An exposed β-strand is a demanding thing to bind. Its backbone amides and carbonyls need hydrogen-bond partners to replace water, while the side chains around it mix greasy patches with polar and charged groups. This was the problem posed by a site on a gammaproteobacterial Cu/Zn superoxide dismutase. All structures and binding effects described here were computed, and none was measured.

Target sequence: MQSFRLTRSLMAISVFGVALATSGIARADDTVATSGDLEAAIGAYPGTQSKVNGNVEAEFEDGYVKIEYDLTGLEPNANGGLHIHSGTSCKDAEKVGGHYYAPKADGDYWKNANWVSDSKGEAHGSFQLISGLNRKDNLGHAVVVHASNGSRIGCGILEKE

Starting minibinder sequence: QDYDEDSIRIIFDEDDKKYTLFAKSADEAFKIASIIRDELDVNVLLIFPNGIRIELISKKDRQ

Predicted structure:
Amino acid sequence: MQSFRLTRSLMAISVFGVALATSGIARADDTVATSGDLEAAIGAYPGTQSKVNGNVEAEFEDGYVKIEYDLTGLEPNANGGLHIHSGTSCKDAEKVGGHYYAPKADGDYWKNANWVSDSKGEAHGSFQLISGLNRKDNLGHAVVVHASNGSRIGCGILEKE
Amino acid sequence: QDYDEDSIRIIFDEDDKKYTLFAKSADEAFKIASIIRDELDVNVLLIFPNGIRIELISKKDRQ
């Protein structure tokens, strides 16, 4: 009845030893990858004198996006939108477009996707949502930082690291 | 305690205890969470009814 209880341990060790370091990871040009990271350097929205500055990283996996932000030059003790937009330029305000939605968008998933600043006008945080869009869909799209009143104050393009 | 499905949950840990507060509007939730983050120097998690999860990072956890 107890004839095989320890045999599994040896098999587990063998299987574990074959677990490859999938660290052969980072291919140089990965414009078609559907999961992984994109990054946007945030500067002033085109045509404005906003002081907003910083970095946004977007991680894509299984229809989720996790956005991590580190921003300065914001309104102190405030919050505002931080969204991916349909446009692919931060050089011309007319080409930034509106919020980027999947064709089968399930409600307004950019609602409350917000930065939250401290008393020094700095915002450090993250949020996660289901957009249904992957890394490839988002590559080259604009990230827009909104002031608390909704105006566009920051822009950056999602790029490969 | 969270029996209102439209409530926003504000969750943080302090001194090895977990606290949950509730807010009815986004503006209220962000203000409360920001105060907690800054006064207690803790990370704060917000969970919205639509499933968005937002984390505010404390000063001590920033590099």
């Amino acid at each position: 009845m107890q004839s095989f209880r320890l045999t599994r341990s040896l098999m587990a060790i063998s299987v574990f030893g074959v677990a490859l370091a999938t660290s052969g990871i980072a291919r140089a040009d990965d414009t078609v990858a559907t999961s992984g990271d994109l990054e946007a350097a945030i500067g002033a929205y085109p045509g404005t004198q906003s002081k907003v500055n910083g970095n946004v990283e977007a991680e894509f996996e299984d229809g989720y996006v996790k956005i991590e932000y580190d921003l300065t030059g914001l309104e102190p003790n405030a919050n505002g939108g931080l969204h991916i937009h349909s446009g692919t330029s931060c050089k011309d305000a007319e080409k930034v477009g509106g919020h980027y939605y999947a064709p089968k968008a399930d409600g307004d998933y950019w609602k409350n996707a917000n930065w939250v600043s401290d008393s020094k006008g700095e915002a450090h945080g993250s949020f996660q949502l289901i957009s249904g869009l992957n890394r490839k869909d988002n590559l080259g799209h604009a990230v827009v930082v909104h002031a608390s009143n909704g105006s566009r104050i920051g822009c950056g393009i999602l790029e490969k690291e | 305690q969270d029996y209102d499905e439209d409530s926003i949950r504000i969750i943080f840990d302090e001194d090895d205890k977990k606290y949950t507060l509730f807010a009815k509007s986004a503006d209220e939730a962000f203000k409360i969470a920001s105060i907690i983050r800054d006064e207690l120097d803790v990370n704060v998690l917000l969970i919205f009814p639509n499933g968005i999860r937002i984390e505010l990072i404390s000063k001590k956890d920033r590099q």

In the starting model, the binder's fourth strand paired with the target, with backbone hydrogen bonds running from binder R53, E55 and I57 to target Q128, S126 and H124. The binder's first helix lay against target N79, N114 and V116, and its C-terminal loop reached target D118 and E122. Each new design was compared with the working design, the best one up to that point.

The first design made the change I54V in the pairing strand, where isoleucine rested against target F127. Predicted binding was sharply reduced, and the binder could no longer be placed with confidence. Valine is one carbon shorter, so it may have left a gap beside the aromatic ring, though no reliable model was available to show this.

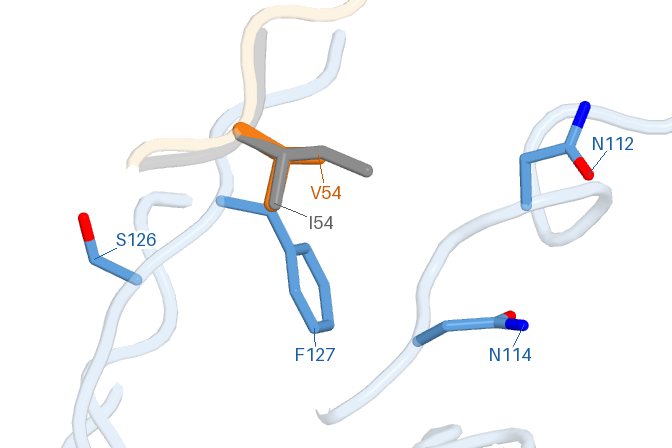
I54V overlaid on the earlier pose near target N112, N114, S126 and F127, with the old side chain gray, the new one orange and target residues blue. These views use one predicted model apiece and draw its polar contacts as dashes; the discussion ignores those that don't recur across predictions.

R62K altered the C-terminal loop, whose arginine formed salt bridges with target D118 and E122 and leaned on H124. This design ranked worse. The lysine found no lasting partner and the binder shifted. Positive charge alone was evidently insufficient, perhaps because lysine lacks the flat group that arginine can lay against a histidine ring.

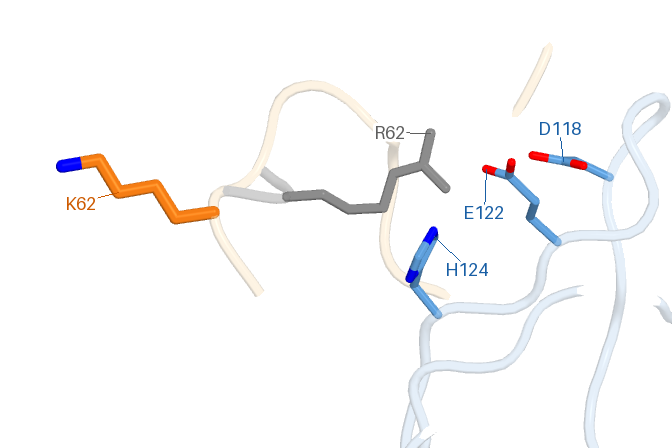
R62K with target D118, E122 and H124.

In the binder's third strand, F48M replaced a ring that lay against target N112. The modelled interface deteriorated. Methionine still touched N112, but the binder moved, and its R37 lost the hydrogen bonds to the backbone of target V116 and S117. The rigid ring may have helped to set the angle at which the binder docked.

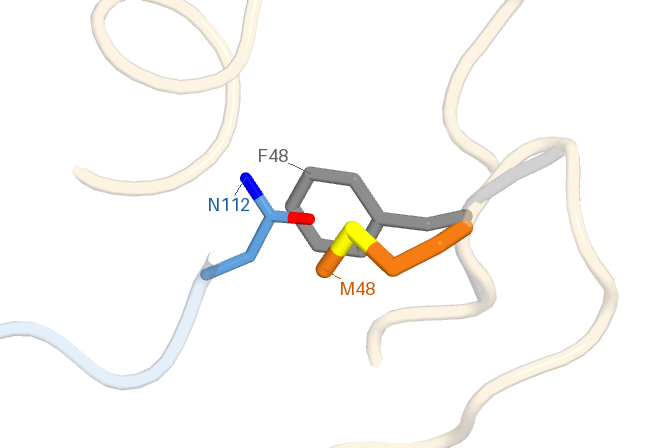
F48M beside target N112, with the old binder superimposed on the new pose.

I52V shortened a side chain of the pairing strand that touched target A113, F127 and L129. The change was predicted to diminish binding. Valine reached only L129, and farther away binder R37 let go of target V116 and binder R62 of target E122. Poorer filling of this hydrophobic patch probably loosened the fit as a whole.

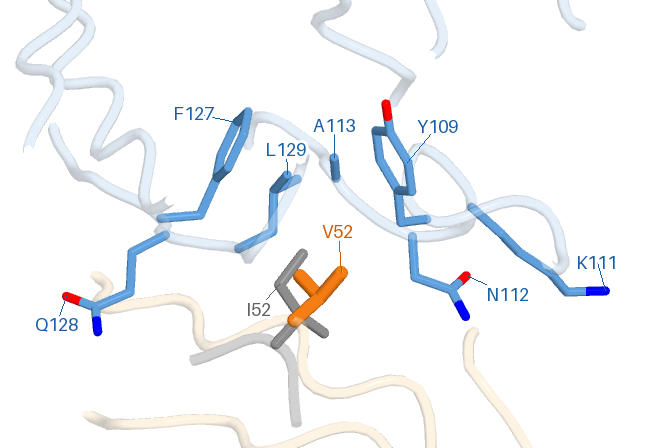
I52V among target N112, A113, F127 and L129.

I54M returned to the isoleucine that sat against target F127. Predicted binding was improved, and this became the working design. Methionine kept the F127 contact and also extended to target N114. Taken with the valine result, this suggested that the position rewarded reach, which a long, unbranched side chain could supply without much added width.

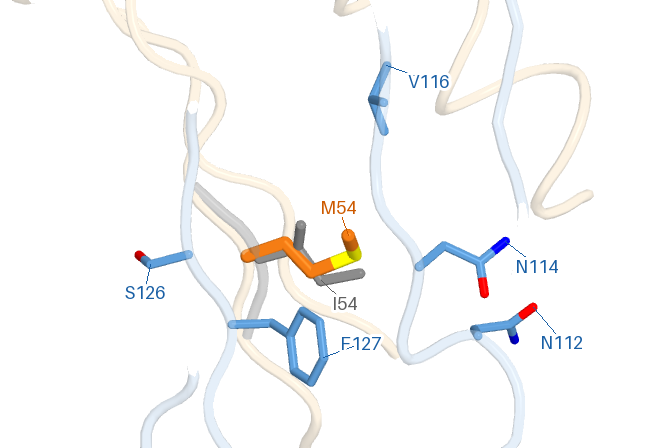
I54M with target N114, V116, S126 and F127.

Two residues along the strand, L56W put tryptophan in place of a leucine that nestled against target V116. The design ranked far worse, with no trustworthy placement of the binder. A likely explanation was that the broad indole could not fit in the space that leucine had occupied next to the paired strands.

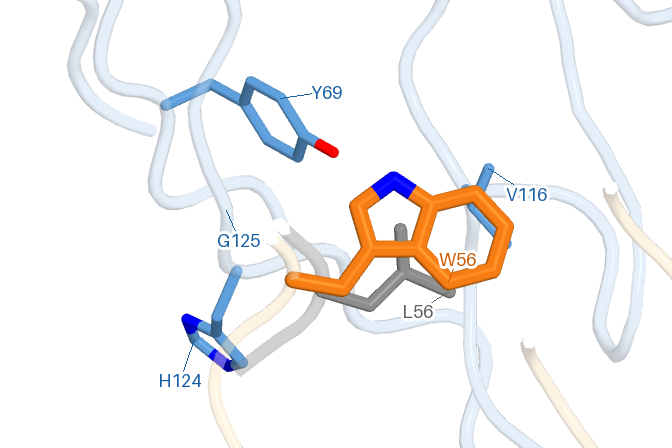
L56W near target Y69, V116, H124 and G125.

R62E reversed the charge of the arginine that, in the working design, paired with target D118 and E122 and both touched and hydrogen-bonded to H124. Predicted binding fell steeply. The binder adopted a different pose, with the glutamate hydrogen-bonded to target S126 and close to the like charge of target E68. Repulsion from D118 and E122 plausibly disfavored the original arrangement.

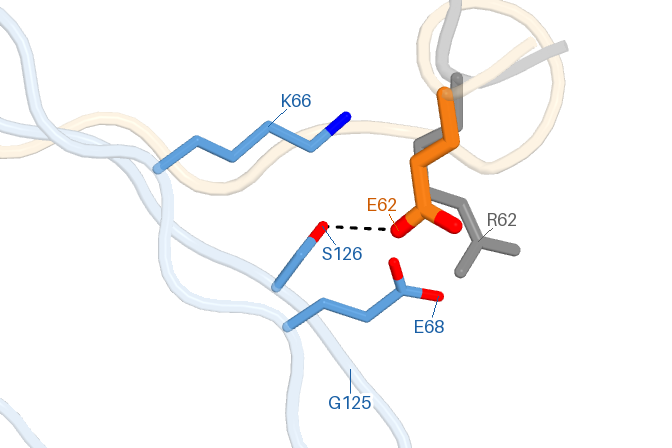
R62E near target K66, E68, G125 and S126, with the old binder superimposed on the new pose.

With L56F, the leucine against target V116 became a phenylalanine. The modelled interface deteriorated badly. The ring still met V116, and new contacts appeared with target N79, D108 and Q128. However, binder I57 lost its backbone pairing and packing with target H124, and binder R37 lost its bond to S117. Aromatic bulk here seemed to pry open one end of the strand pairing.

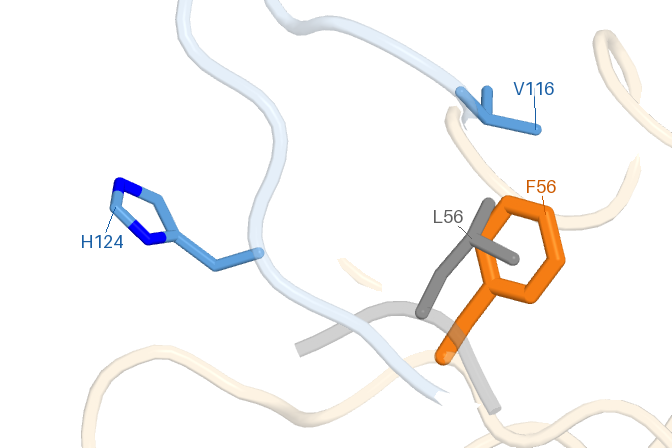
L56F with target V116 and H124.

On the binder's helix, D38R exchanged an aspartate that only grazed target D118 for an arginine. This design was predicted to bind more weakly. No salt bridge formed, nor any other persistent contact from the new side chain. Neighboring binder R37 traded its bond to the backbone of target S117 for one to H124, so the added arginine may simply have unsettled it.

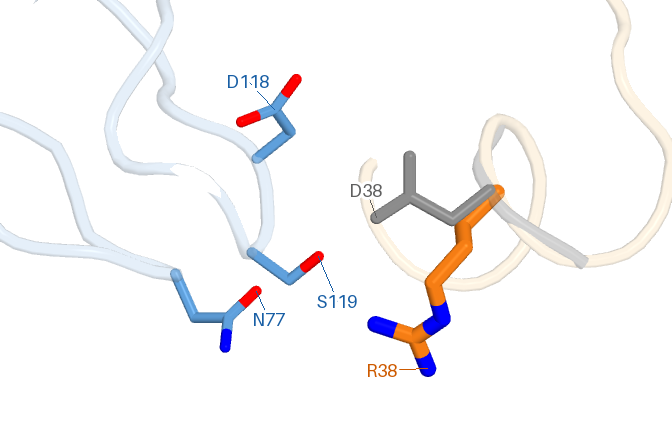
D38R near target N77, D118 and S119.

R53S removed most of a side chain from the pairing strand, at a residue bonded through its backbone to target Q128. Predicted binding was essentially unchanged, and the change was not kept. Serine made the same hydrogen bond, as expected for an interaction that uses only main-chain atoms.

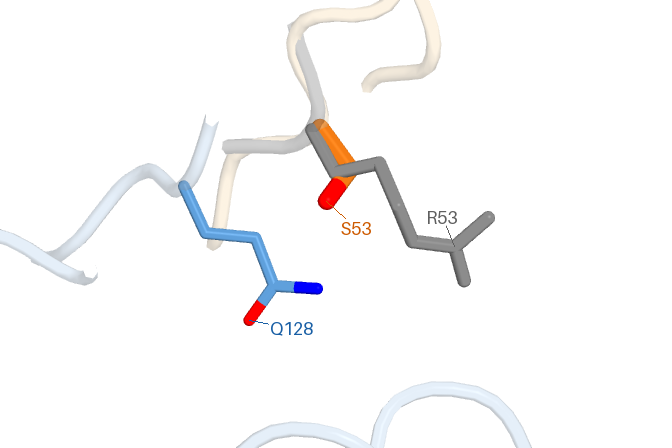
R53S beside target Q128, with the old binder superimposed on the new pose.

D27Q changed a helix residue that just brushed target N79. The design ranked better and took over as the working design, now carrying I54M+D27Q. Glutamine made equally little contact with N79, so the contacts did not explain the gain. Removing a negative charge or favoring the helix could have contributed.

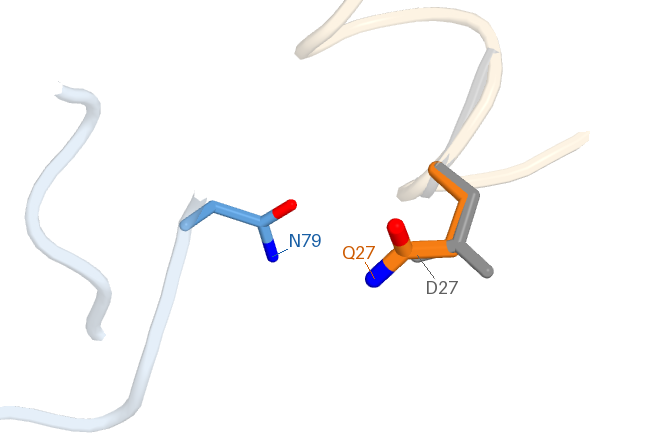
D27Q beside target N79, with the old binder superimposed on the new pose.

Q1F+F30R combined a change at the N-terminus, which had no regular contact with the target, with one at the helix phenylalanine covering target N79, N114 and V116. Predicted binding was reduced. F1 stayed off the interface, while R30 kept the packing partners and added hydrogen bonds to target N79 and N112. Partly burying a charge may have cost more than those bonds returned, but the two changes were not separated.

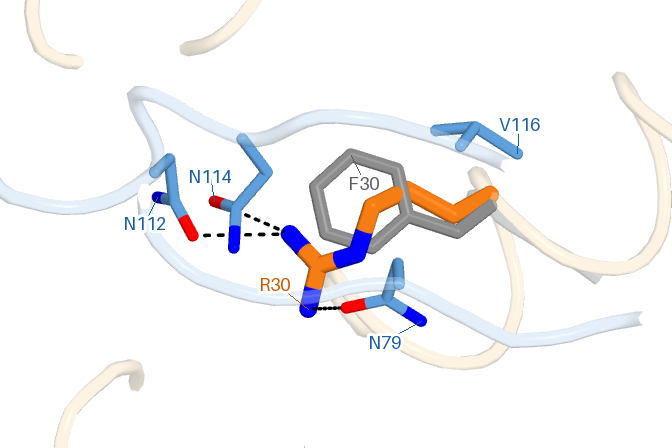
F30R with target N79, N112, N114 and V116.

R37K substituted the helix arginine that hydrogen-bonded to the backbone of target V116 and S117 and lay against D118. The change was predicted to diminish binding greatly. Lysine lost those bonds and only skimmed D118. Arginine's guanidinium group spreads its hydrogen-bond donors widely enough to span neighboring carbonyls, a geometry that lysine's single amino group probably could not reproduce.

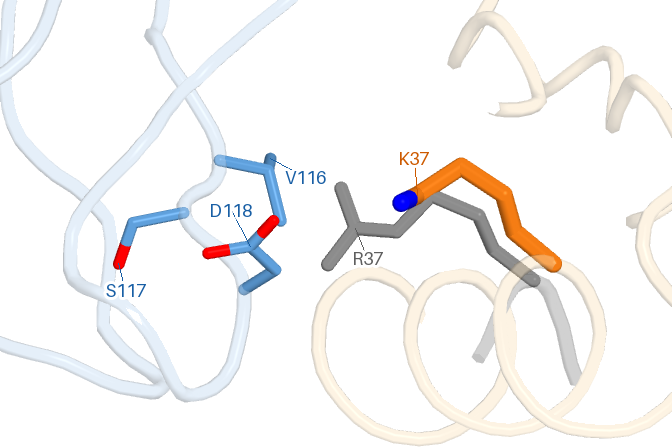
R37K with target V116, S117 and D118.

F30Y added a hydroxyl to the ring seated on target N79, N114 and V116. It ranked worse. Tyrosine preserved the packing and hydrogen-bonded to N114, and binder Q27 gained a bond to N79, but binder R37 lost its hold on the target backbone at V116 and S117. Satisfying the hydroxyl may have nudged the helix, exchanging valuable hydrogen bonds for less useful ones.

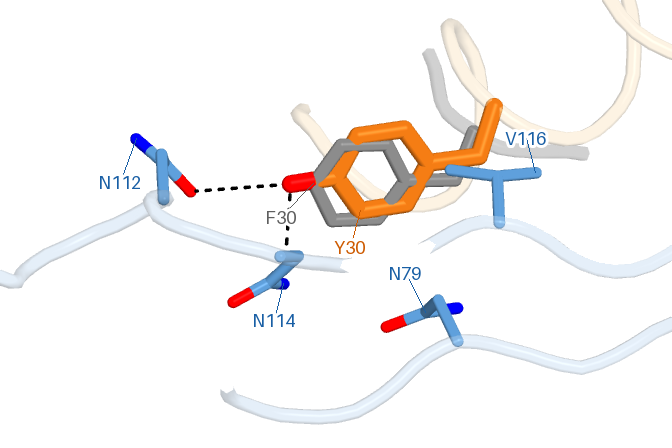
F30Y with target N79, N112, N114 and V116.

R62H revisited the loop arginine, which at this stage formed a salt bridge with target E122 as well as a hydrogen bond and packing contact with H124. Predicted binding stayed about the same, and the working design retained arginine. Histidine gave up the salt bridge but kept both interactions with H124. Since lysine and glutamate had kept neither, engaging H124 appeared to matter more than carrying a positive charge.

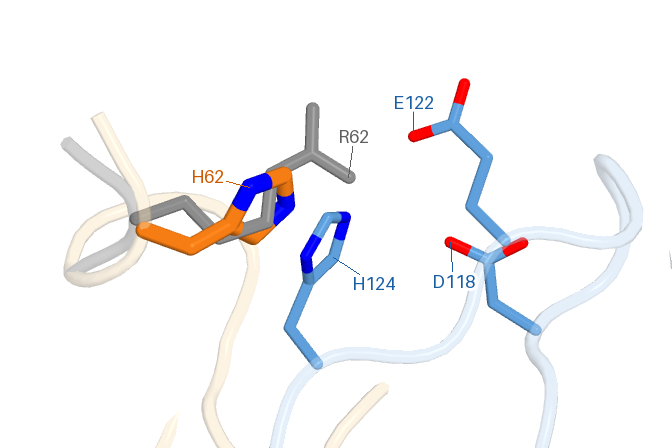
R62H with target D118, E122 and H124.

K24V+I52L changed a loop lysine with no stable target contact, together with the strand isoleucine, which by then touched target N112 and A113. The modelled interface improved, and both changes entered the working design. V24 made no steady contact either, whereas L52 lay against target N112, F127 and L129, and binder F30 now also reached N112. Leucine's shape may have suited the patch better, although a contribution from K24V could not be excluded.

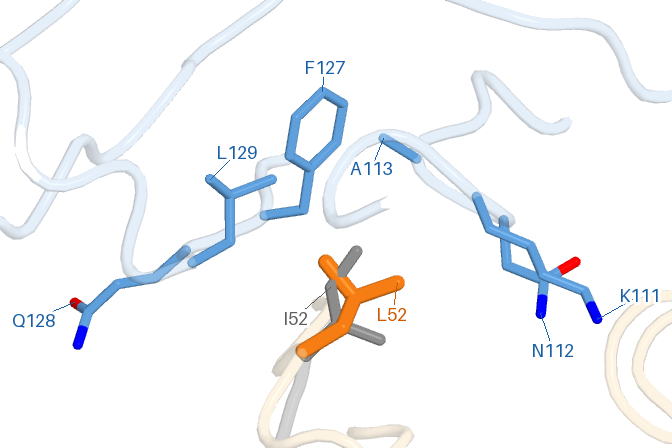
I52L among target N112, A113, F127 and L129.

R53F placed an aromatic ring on the residue whose backbone paired with target Q128. The design ranked about level with the working design and was set aside. Phenylalanine preserved the backbone bond and added side-chain contact with Q128, to no clear benefit. With arginine, serine and phenylalanine all faring alike, this position seemed to contribute mainly through its main chain.

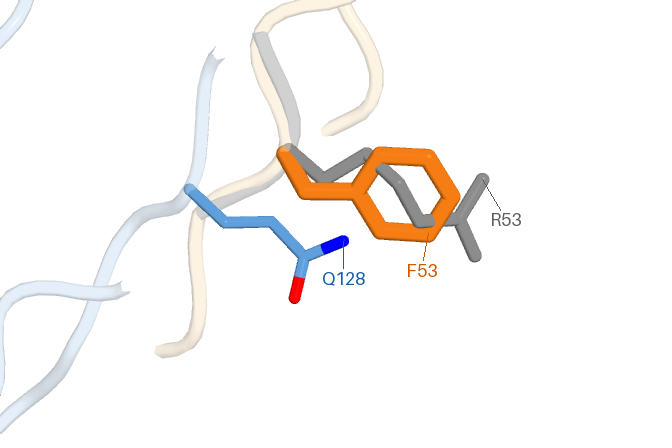
R53F beside target Q128.

K59E reversed the charge of a binder loop lysine lying close to target K120, another positive residue. Predicted binding was little changed, so lysine stayed. The glutamate did form a salt bridge with K120. Such a pair on a flexible, probably water-exposed loop may gain little, because water screens the charges and competes for both partners.

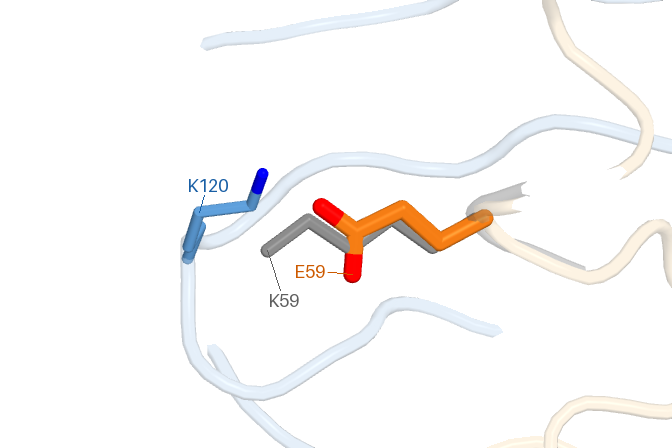
K59E beside target K120.

The best design overall carried K24V+D27Q+I52L+I54M. It ranked far better than the starting minibinder, and its interface was predicted with confidence.

Final sequence: QDYDEDSIRIIFDEDDKKYTLFAVSAQEAFKIASIIRDELDVNVLLIFPNGLRMELISKKDRQ

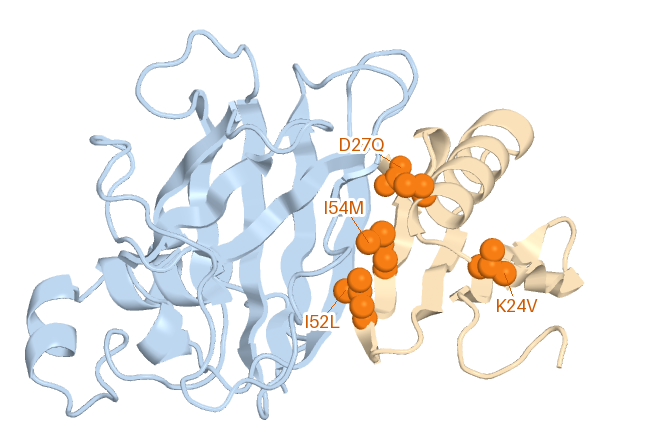
The whole final complex, with the target pale blue, the binder pale orange and the side chains that differ from the start shown as orange spheres.

For this target, the predictions favored a binder strand paired through its backbone with target H124, S126 and Q128, flanked by well-fitted nonpolar side chains. Binder position 54 did best with methionine reaching target F127 and N114. Leucine at 52, tested only alongside K24V, covered target N112, F127 and L129. Valine was disfavored at both positions, while position 56 favored leucine against target V116 and strongly disfavored aromatic rings.

Around that strand, the models favored phenylalanine at binder position 30 over target N79, N114 and V116, phenylalanine at 48 against target N112, and above all arginine at 37, bonded to the backbone of target V116 and S117. Position 62 suited arginine or histidine engaging target H124, but not lysine and especially not glutamate. Glutamine was preferred to aspartate at 27 for unclear reasons, and the side chains tried at 53 and 59 made little difference. The predictions argued against arginine at 38, and against adding polar contacts at the expense of the strand pairing or the bonds made by binder R37.